A binder for this site has to cover a long stretch of helical surface where hydrophobic and aromatic side chains lie among charged ones. It must bury the greasy patches without stranding the charges beside them. The target is a MalT-like TPR region domain-containing protein from Methanosarcina acetivorans, and the binder is a helical miniprotein of 90 residues.

Target sequence: MSRRLVDLTFRELMNASTLFEKGKYEKALEKLNKAEKLAEEAKSSDLLCRTLLHKGEVMDAMDKPGEALMLYEKALGISSNLFLNEPQDSSYQIYLYNSIGLIGKNLEDRDSFSAAEKSYERTNKYFDGMTQFHNLVISHFFPSFKLQFLC

Starting binder: MEEEKKEALEMVEEYFDGKFKYADEREKEVKEAAKDDSEEDKEIIKFYFKEIRKDLKGMKQFLKFLVKYFFEKLKKSGGKLTPEEVLKKL

The two are predicted to dock like this:
Amino acid sequence: MSRRLVDLTFRELMNASTLFEKGKYEKALEKLNKAEKLAEEAKSSDLLCRTLLHKGEVMDAMDKPGEALMLYEKALGISSNLFLNEPQDSSYQIYLYNSIGLIGKNLEDRDSFSAAEKSYERTNKYFDGMTQFHNLVISHFFPSFKLQFLC
Amino acid sequence: MEEEKKEALEMVEEYFDGKFKYADEREKEVKEAAKDDSEEDKEIIKFYFKEIRKDLKGMKQFLKFLVKYFFEKLKKSGGKLTPEEVLKKL
Repeated sequence: MSRRLVDLTFRELMNASTLFEKGKYEKALEKLNKAEKLAEEAKSSDLLCRTLLHKGEVMDAMDKPGEALMLYEKALGISSNLFLNEPQDSSYQIYLYNSIGLIGKNLEDRDSFSAAEKSYERTNKYFDGMTQFHNLVISHFFPSFKLQFLC
Repeated sequence: MEEEKKEALEMVEEYFDGKFKYADEREKEVKEAAKDDSEEDKEIIKFYFKEIRKDLKGMKQFLKFLVKYFFEKLKKSGGKLTPEEVLKKL
């Protein structure tokens, strides 16, 4: 039953979050592997994406940036599909932005800003619907690029 | 151009510092309202706000990347494009 699987996934994510804060990274990853299986059984792309982002952050903390990158890219693929199918869902936008940002930071931290640029450009071509949000965010930080949006 | 990039990045930090502060204040309010709730419900509240902060952090990282990407494109233009023209290419 998918509701029960969703509840179990949520609890594994909570447990992993607590372990991560205590620096118990391998135990946190064990919980996240369970959460990943539960999210897949629940057929919840939402929870799967959130779980993968958590796993990537654990791998970053364990100084495994290559493995973190693979997890962020998997999350990007899932969140991209969610966004393209339901672009009005704010959760899918958050997963998409987080995936792009984490990939960019990963590649930039490894002195590969050009790779980060290419990753962003591949993703950006699918998100014309993001342009309004994009322009709103940029206008706050570049006053000379005045854009007329209301919140 | 390095000055403008630093200023833009600082503005991003200040914007999200405000968002983090708001989340802290909101968490205090929710915790006070739930002070008599079960320990499980208190753990759920804690986790909820951790997830909000992760989302804020990710959004900040995305915007900081976008600022850097914009300035890199502006630099690669060799002065041939205005900031507005580069912005249209984002």

Every structure and binding verdict here comes from computation, with no experimental data behind it. Each mutant is made from, and compared with, the best design so far, which I call the template.

## Mutant 1: Y69R/K89E

On the matter of Y69R/K89E, predicted binding is essentially unaffected. In the binder's second helix, Tyr69 lies against target Glu117, Tyr120 and Glu121, hydrogen-bonding to the last. Arginine forms salt bridges with both glutamates, but binder Lys73 and Lys76 lose theirs, so it probably just exchanges one set of ion pairs for another. Position 89 has no steady partner either way. The template stays.

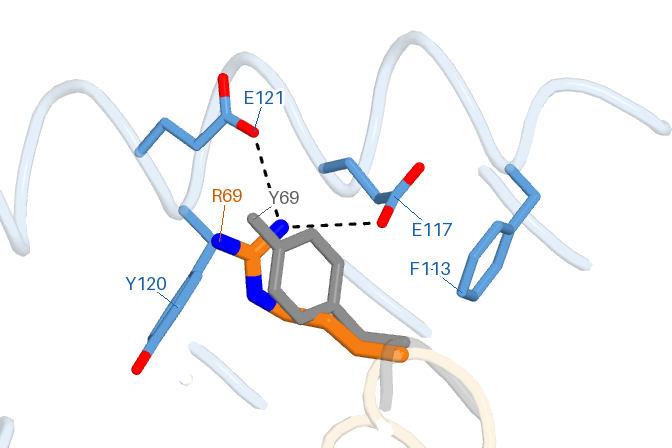
Y69R, with the old side chain gray, the new one orange, and target Phe113, Glu117, Tyr120 and Glu121 blue. Here and below, any dashes link polar atoms that lie close in one sampled model; some don't hold up in repeat predictions, and the text doesn't count them.

## Mutant 2: M59H/E84Y

M59H/E84Y on the target: a probable wash, by prediction. Histidine keeps the hydrogen bond from Met59 to target Asn98, unsurprising for a backbone interaction. In the binder's third helix, Tyr84 finds target Leu150 where glutamate had no steady contact, yet there is no net gain and neither substitution is kept.

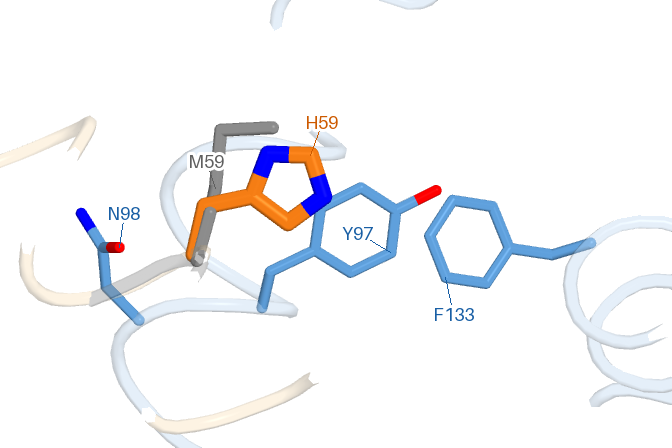
M59H beside target Tyr97, Asn98 and Phe133.

## Mutant 3: E51Q/M59Y

What E51Q/M59Y does to predicted binding is weaken it. The complex cannot be modelled reliably, so there are no new contacts to read. Glutamine lacks the charge that pairs binder Glu51 with target Arg50, and tyrosine may be too bulky near target Asn98, but either explanation is conjecture. Both are discarded.

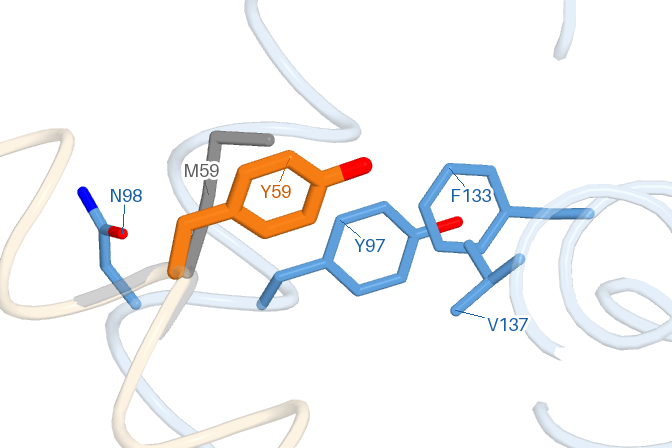
M59Y with target Tyr97, Asn98, Phe133 and Val137.

## Mutant 4: F65N

Carrying F65N, the binder is expected to attach with about equal firmness. Its Phe65 rests against target Phe113, Ala116 and Tyr120, whereas asparagine engages nothing consistently. The contacts do not explain why this costs so little, but the ring appears dispensable. The template is unchanged.

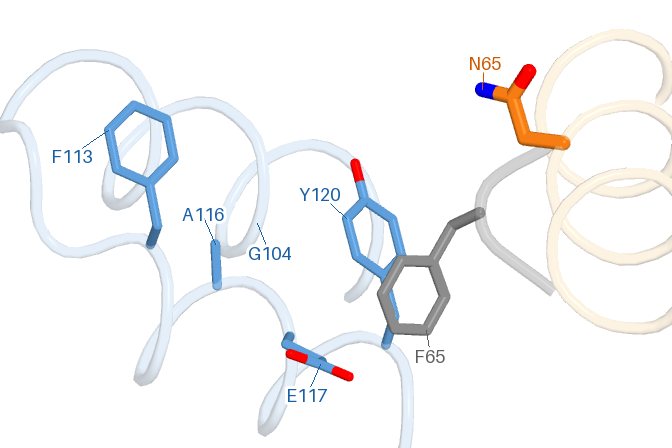
F65N among target Gly104, Phe113, Ala116, Glu117 and Tyr120.

## Mutant 5: M59L

Looking at M59L, the computed verdict is favorable. Leucine, midway along the binder's second helix, retains the backbone hydrogen bond to target Asn98 and adds contact with target Tyr97. A less flexible aliphatic group seated against that ring plausibly outweighs two losses: binder Asp55's hydrogen bond to Asn98 and binder Val67's contact with target Phe142. This becomes the template.

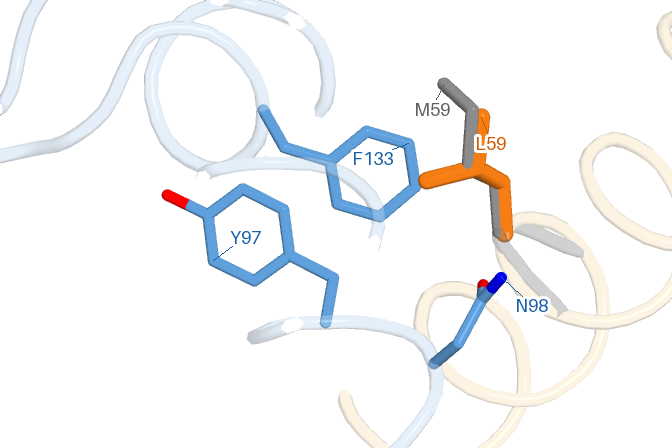
M59L beside target Tyr97, Asn98 and Phe133.

## Mutant 6: E7M/G58L

With E7M/G58L present, the binder's hold is predicted to loosen sharply. Its Gly58 only grazes target Tyr97 and Asn98; leucine presses against Asn98 and Leu102. Farther along, binder Leu66 loses target Tyr120 and binder Tyr69 loses target Glu121, as though the added bulk levers the helix away. Position 7 makes no steady contact, so I suspect G58L, although it is not tested alone. Both are dropped.

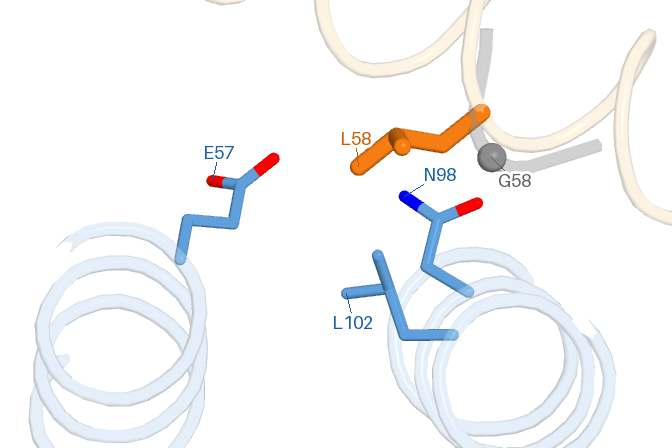
G58L with target Glu57, Asn98 and Leu102.

## Mutant 7: F65I/F71V

As for F65I/F71V, modelled binding suffers badly. Ile65 touches target Gly104 in place of Phe113, Ala116 and Tyr120, and Val71 gives up a glancing contact with target Phe149. Since asparagine is tolerated at 65, losing that ring is an unlikely explanation by itself. The β-branched replacements may fit these helical positions poorly, or binder Phe71 may support the fold. The template stands.

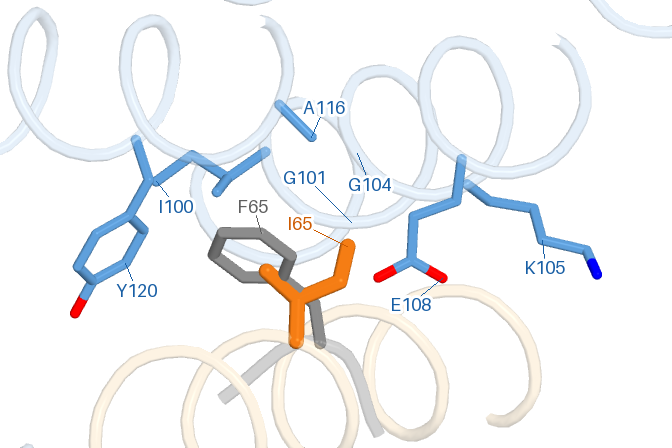
F65I amid target Ile100, Gly104, Ala116, Tyr120 and their neighbors.

## Mutant 8: I44L/E51L

I44L/E51L on the target: a predicted impairment. Leucine at 44 meets target Phe10 and Met14 just as isoleucine does. Leu51 lies against target Phe10 and Arg50, but forfeits the glutamate's salt bridge to that arginine and its hydrogen bond to target His54. Both mutants lacking Glu51 fare worse, which suggests that the carboxylate matters, though neither isolates it. Nothing is carried forward.

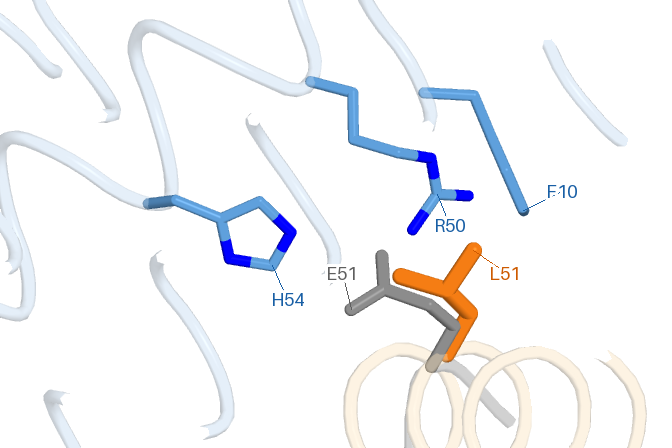
E51L facing target Phe10, Arg50 and His54.

## Mutant 9: Q61L/Y69I

What Q61L/Y69I does to computed binding is strengthen it. Where binder Gln61 contacts only target Lys105, leucine also covers Gly101 and Leu102; a glycine leaves a shallow hollow on a helix that a nonpolar side chain can fill. Ile69 surrenders the hydrogen bond to target Glu121, keeps Glu117 and Tyr120, and gains Phe113. Better hydrophobic fit is the likely reason, with the credit undivided. Both enter the template.

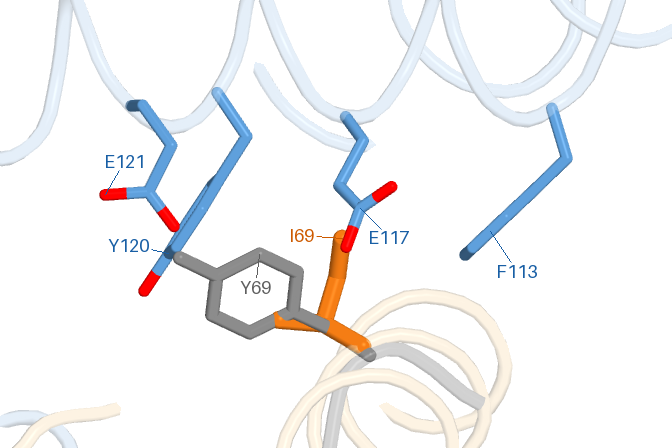
Y69I with target Phe113, Glu117, Tyr120 and Glu121.

## Mutant 10: K50R/F65L

Carrying K50R/F65L, the binder is predicted to attach more firmly. Its Lys50 forms a salt bridge with target Glu21. Arginine still lies against that glutamate but hydrogen-bonds to target Ser17 and Thr18, a job suited to the several donors of a guanidinium group. Leu65 retains only target Tyr120 from the phenylalanine's broad footprint. The new hydrogen bonds are a tempting explanation, but the smaller residue might also seat the helix better. The template takes both.

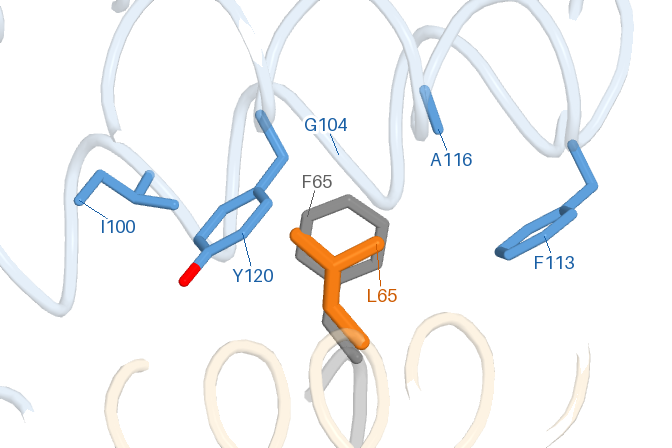
F65L among target Ile100, Gly104, Phe113, Ala116 and Tyr120.

## Mutant 11: L63A

Looking at L63A, the predicted verdict is neutral. Alanine still reaches target Phe141, as leucine does, so the binder's second helix apparently runs close enough for a methyl group to suffice. The template keeps Leu63.

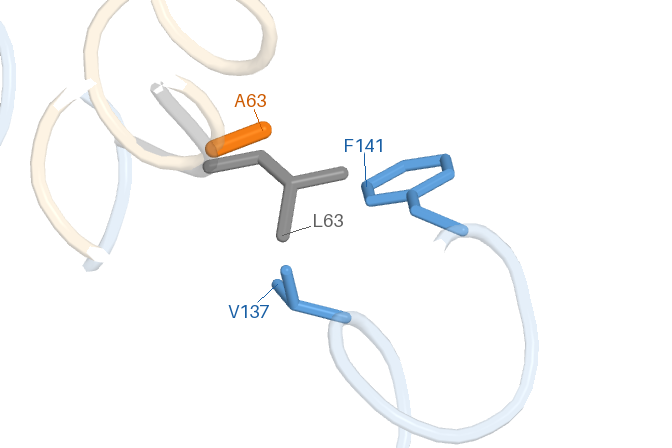
L63A next to target Val137 and Phe141.

## Mutant 12: K68L/I69W

Once K68L/I69W is present, the modelled hold loosens greatly. Leu68 preserves the lysine's contact with target Phe113 but cannot replace its salt bridge to Glu108. Trp69, despite its size, touches only target Tyr120, losing Phe113 and Glu117. An unpartnered carboxylate, an ill-fitting indole or both could be responsible, and neither substitution survives.

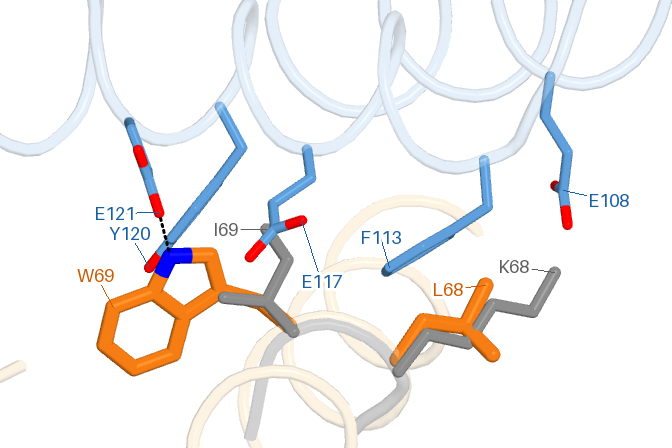
K68L/I69W with target Glu108, Phe113, Glu117, Tyr120 and Glu121.

## Mutant 13: E7L/L74Y

On the matter of E7L/L74Y, expected binding hardly moves. Position 7, in the binder's first helix, skims target Gln148 as either glutamate or leucine, and position 74 has no consistent partner before or after. Both seem peripheral, and the template stays.

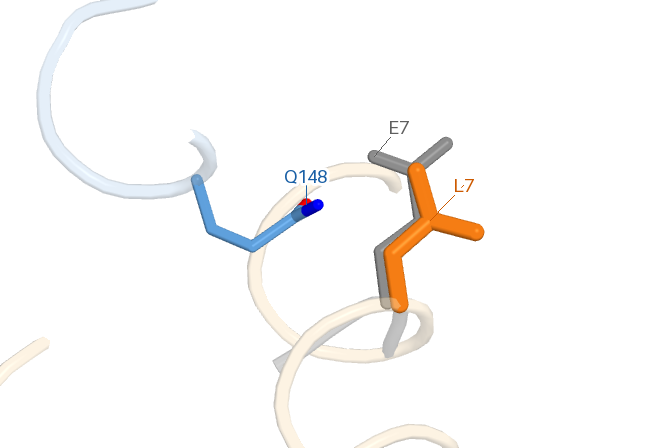
E7L near target Gln148.

## Mutant 14: E84L

E84L on the target: a computed wash. Binder Glu84 merely brushes target Lys146, and leucine makes no lasting contact. Together with the earlier tyrosine, this suggests that position 84 contributes little. The substitution is not kept.

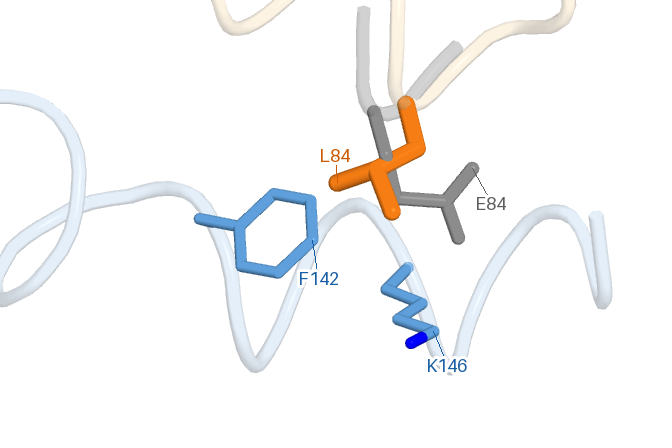
E84L near target Phe142 and Lys146.

## Mutant 15: E7L/L63M

What E7L/L63M does to predicted binding is leave it much as it is. Leu7 again only skims target Gln148, while Met63 extends the contact with target Phe141 to Phe142. Alanine, leucine and methionine all fare alike at 63, so extra reach seems to buy little. The template is retained.

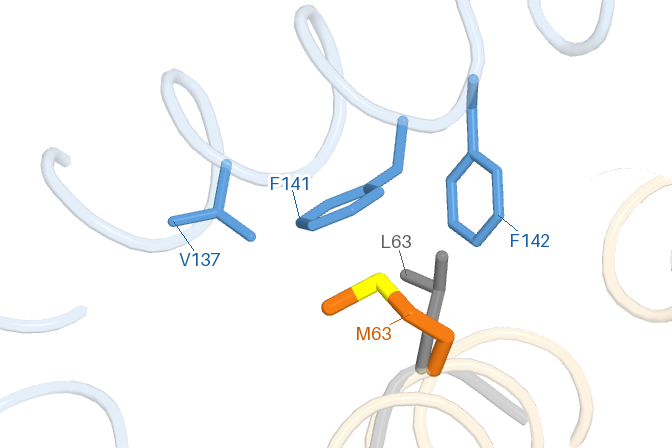
L63M beside target Val137, Phe141 and Phe142.

## Mutant 16: I44M

Carrying I44M, the binder is expected to attach about as firmly as before. In this template Ile44 contacts target Met14, and methionine adds Phe10. The cost of ordering a more flexible side chain may cancel that gain. Isoleucine stays.

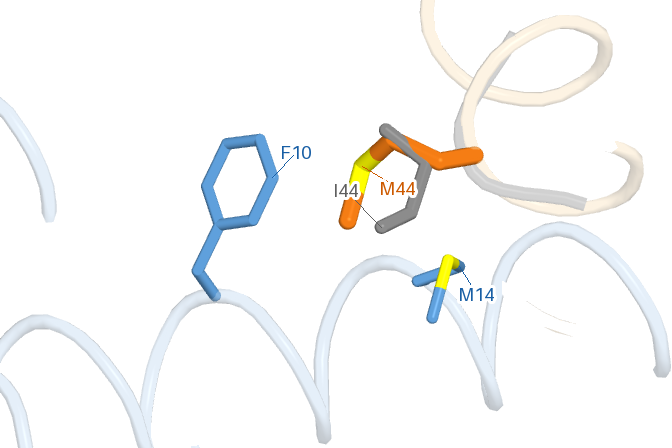
I44M with target Phe10 and Met14.

## What the target wants

The best design carries K50R/M59L/Q61L/F65L/Y69I, all in the second helix. Its interface is modelled with confidence, and its predicted binding is far better than that of the starting binder.

Final binder: MEEEKKEALEMVEEYFDGKFKYADEREKEVKEAAKDDSEEDKEIIKFYFREIRKDLKGLKLFLKLLVKIFFEKLKKSGGKLTPEEVLKKL

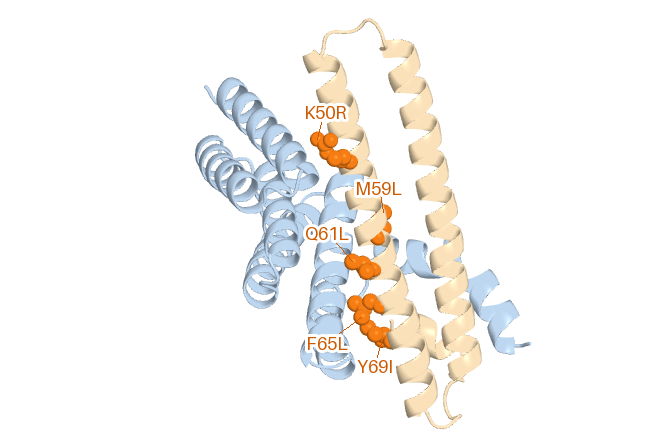
The final complex, with the target pale blue, the binder pale orange and the substituted side chains as orange spheres.

The predictions favor a long helix presenting medium-sized aliphatic side chains: Leu59 against target Tyr97, Leu61 over target Gly101 and Leu102, and Ile69 against target Phe113 and Tyr120. Binder Phe47 and Phe62 also make broad hydrophobic contacts, though neither is varied.

Around these, the favored designs match the target's polar groups. Binder Glu51 serves target Arg50 and His54, the binder's own Arg50 donates hydrogen bonds to target Ser17 and Thr18, and binder Lys68 pairs with target Glu108. Apart from Leu59, these preferences are inferred from paired substitutions.

Position 65 needs no aromatic ring, 63 accepts nonpolar residues of several sizes, and added hydrophobicity at 7 or 84 brings no evident gain. The changes to avoid, again judged from pairs, are removing the charge at 51 or 68, adding bulk at Gly58, placing tyrosine at 59 or tryptophan at 69, and putting β-branched residues at 65 and 71 together.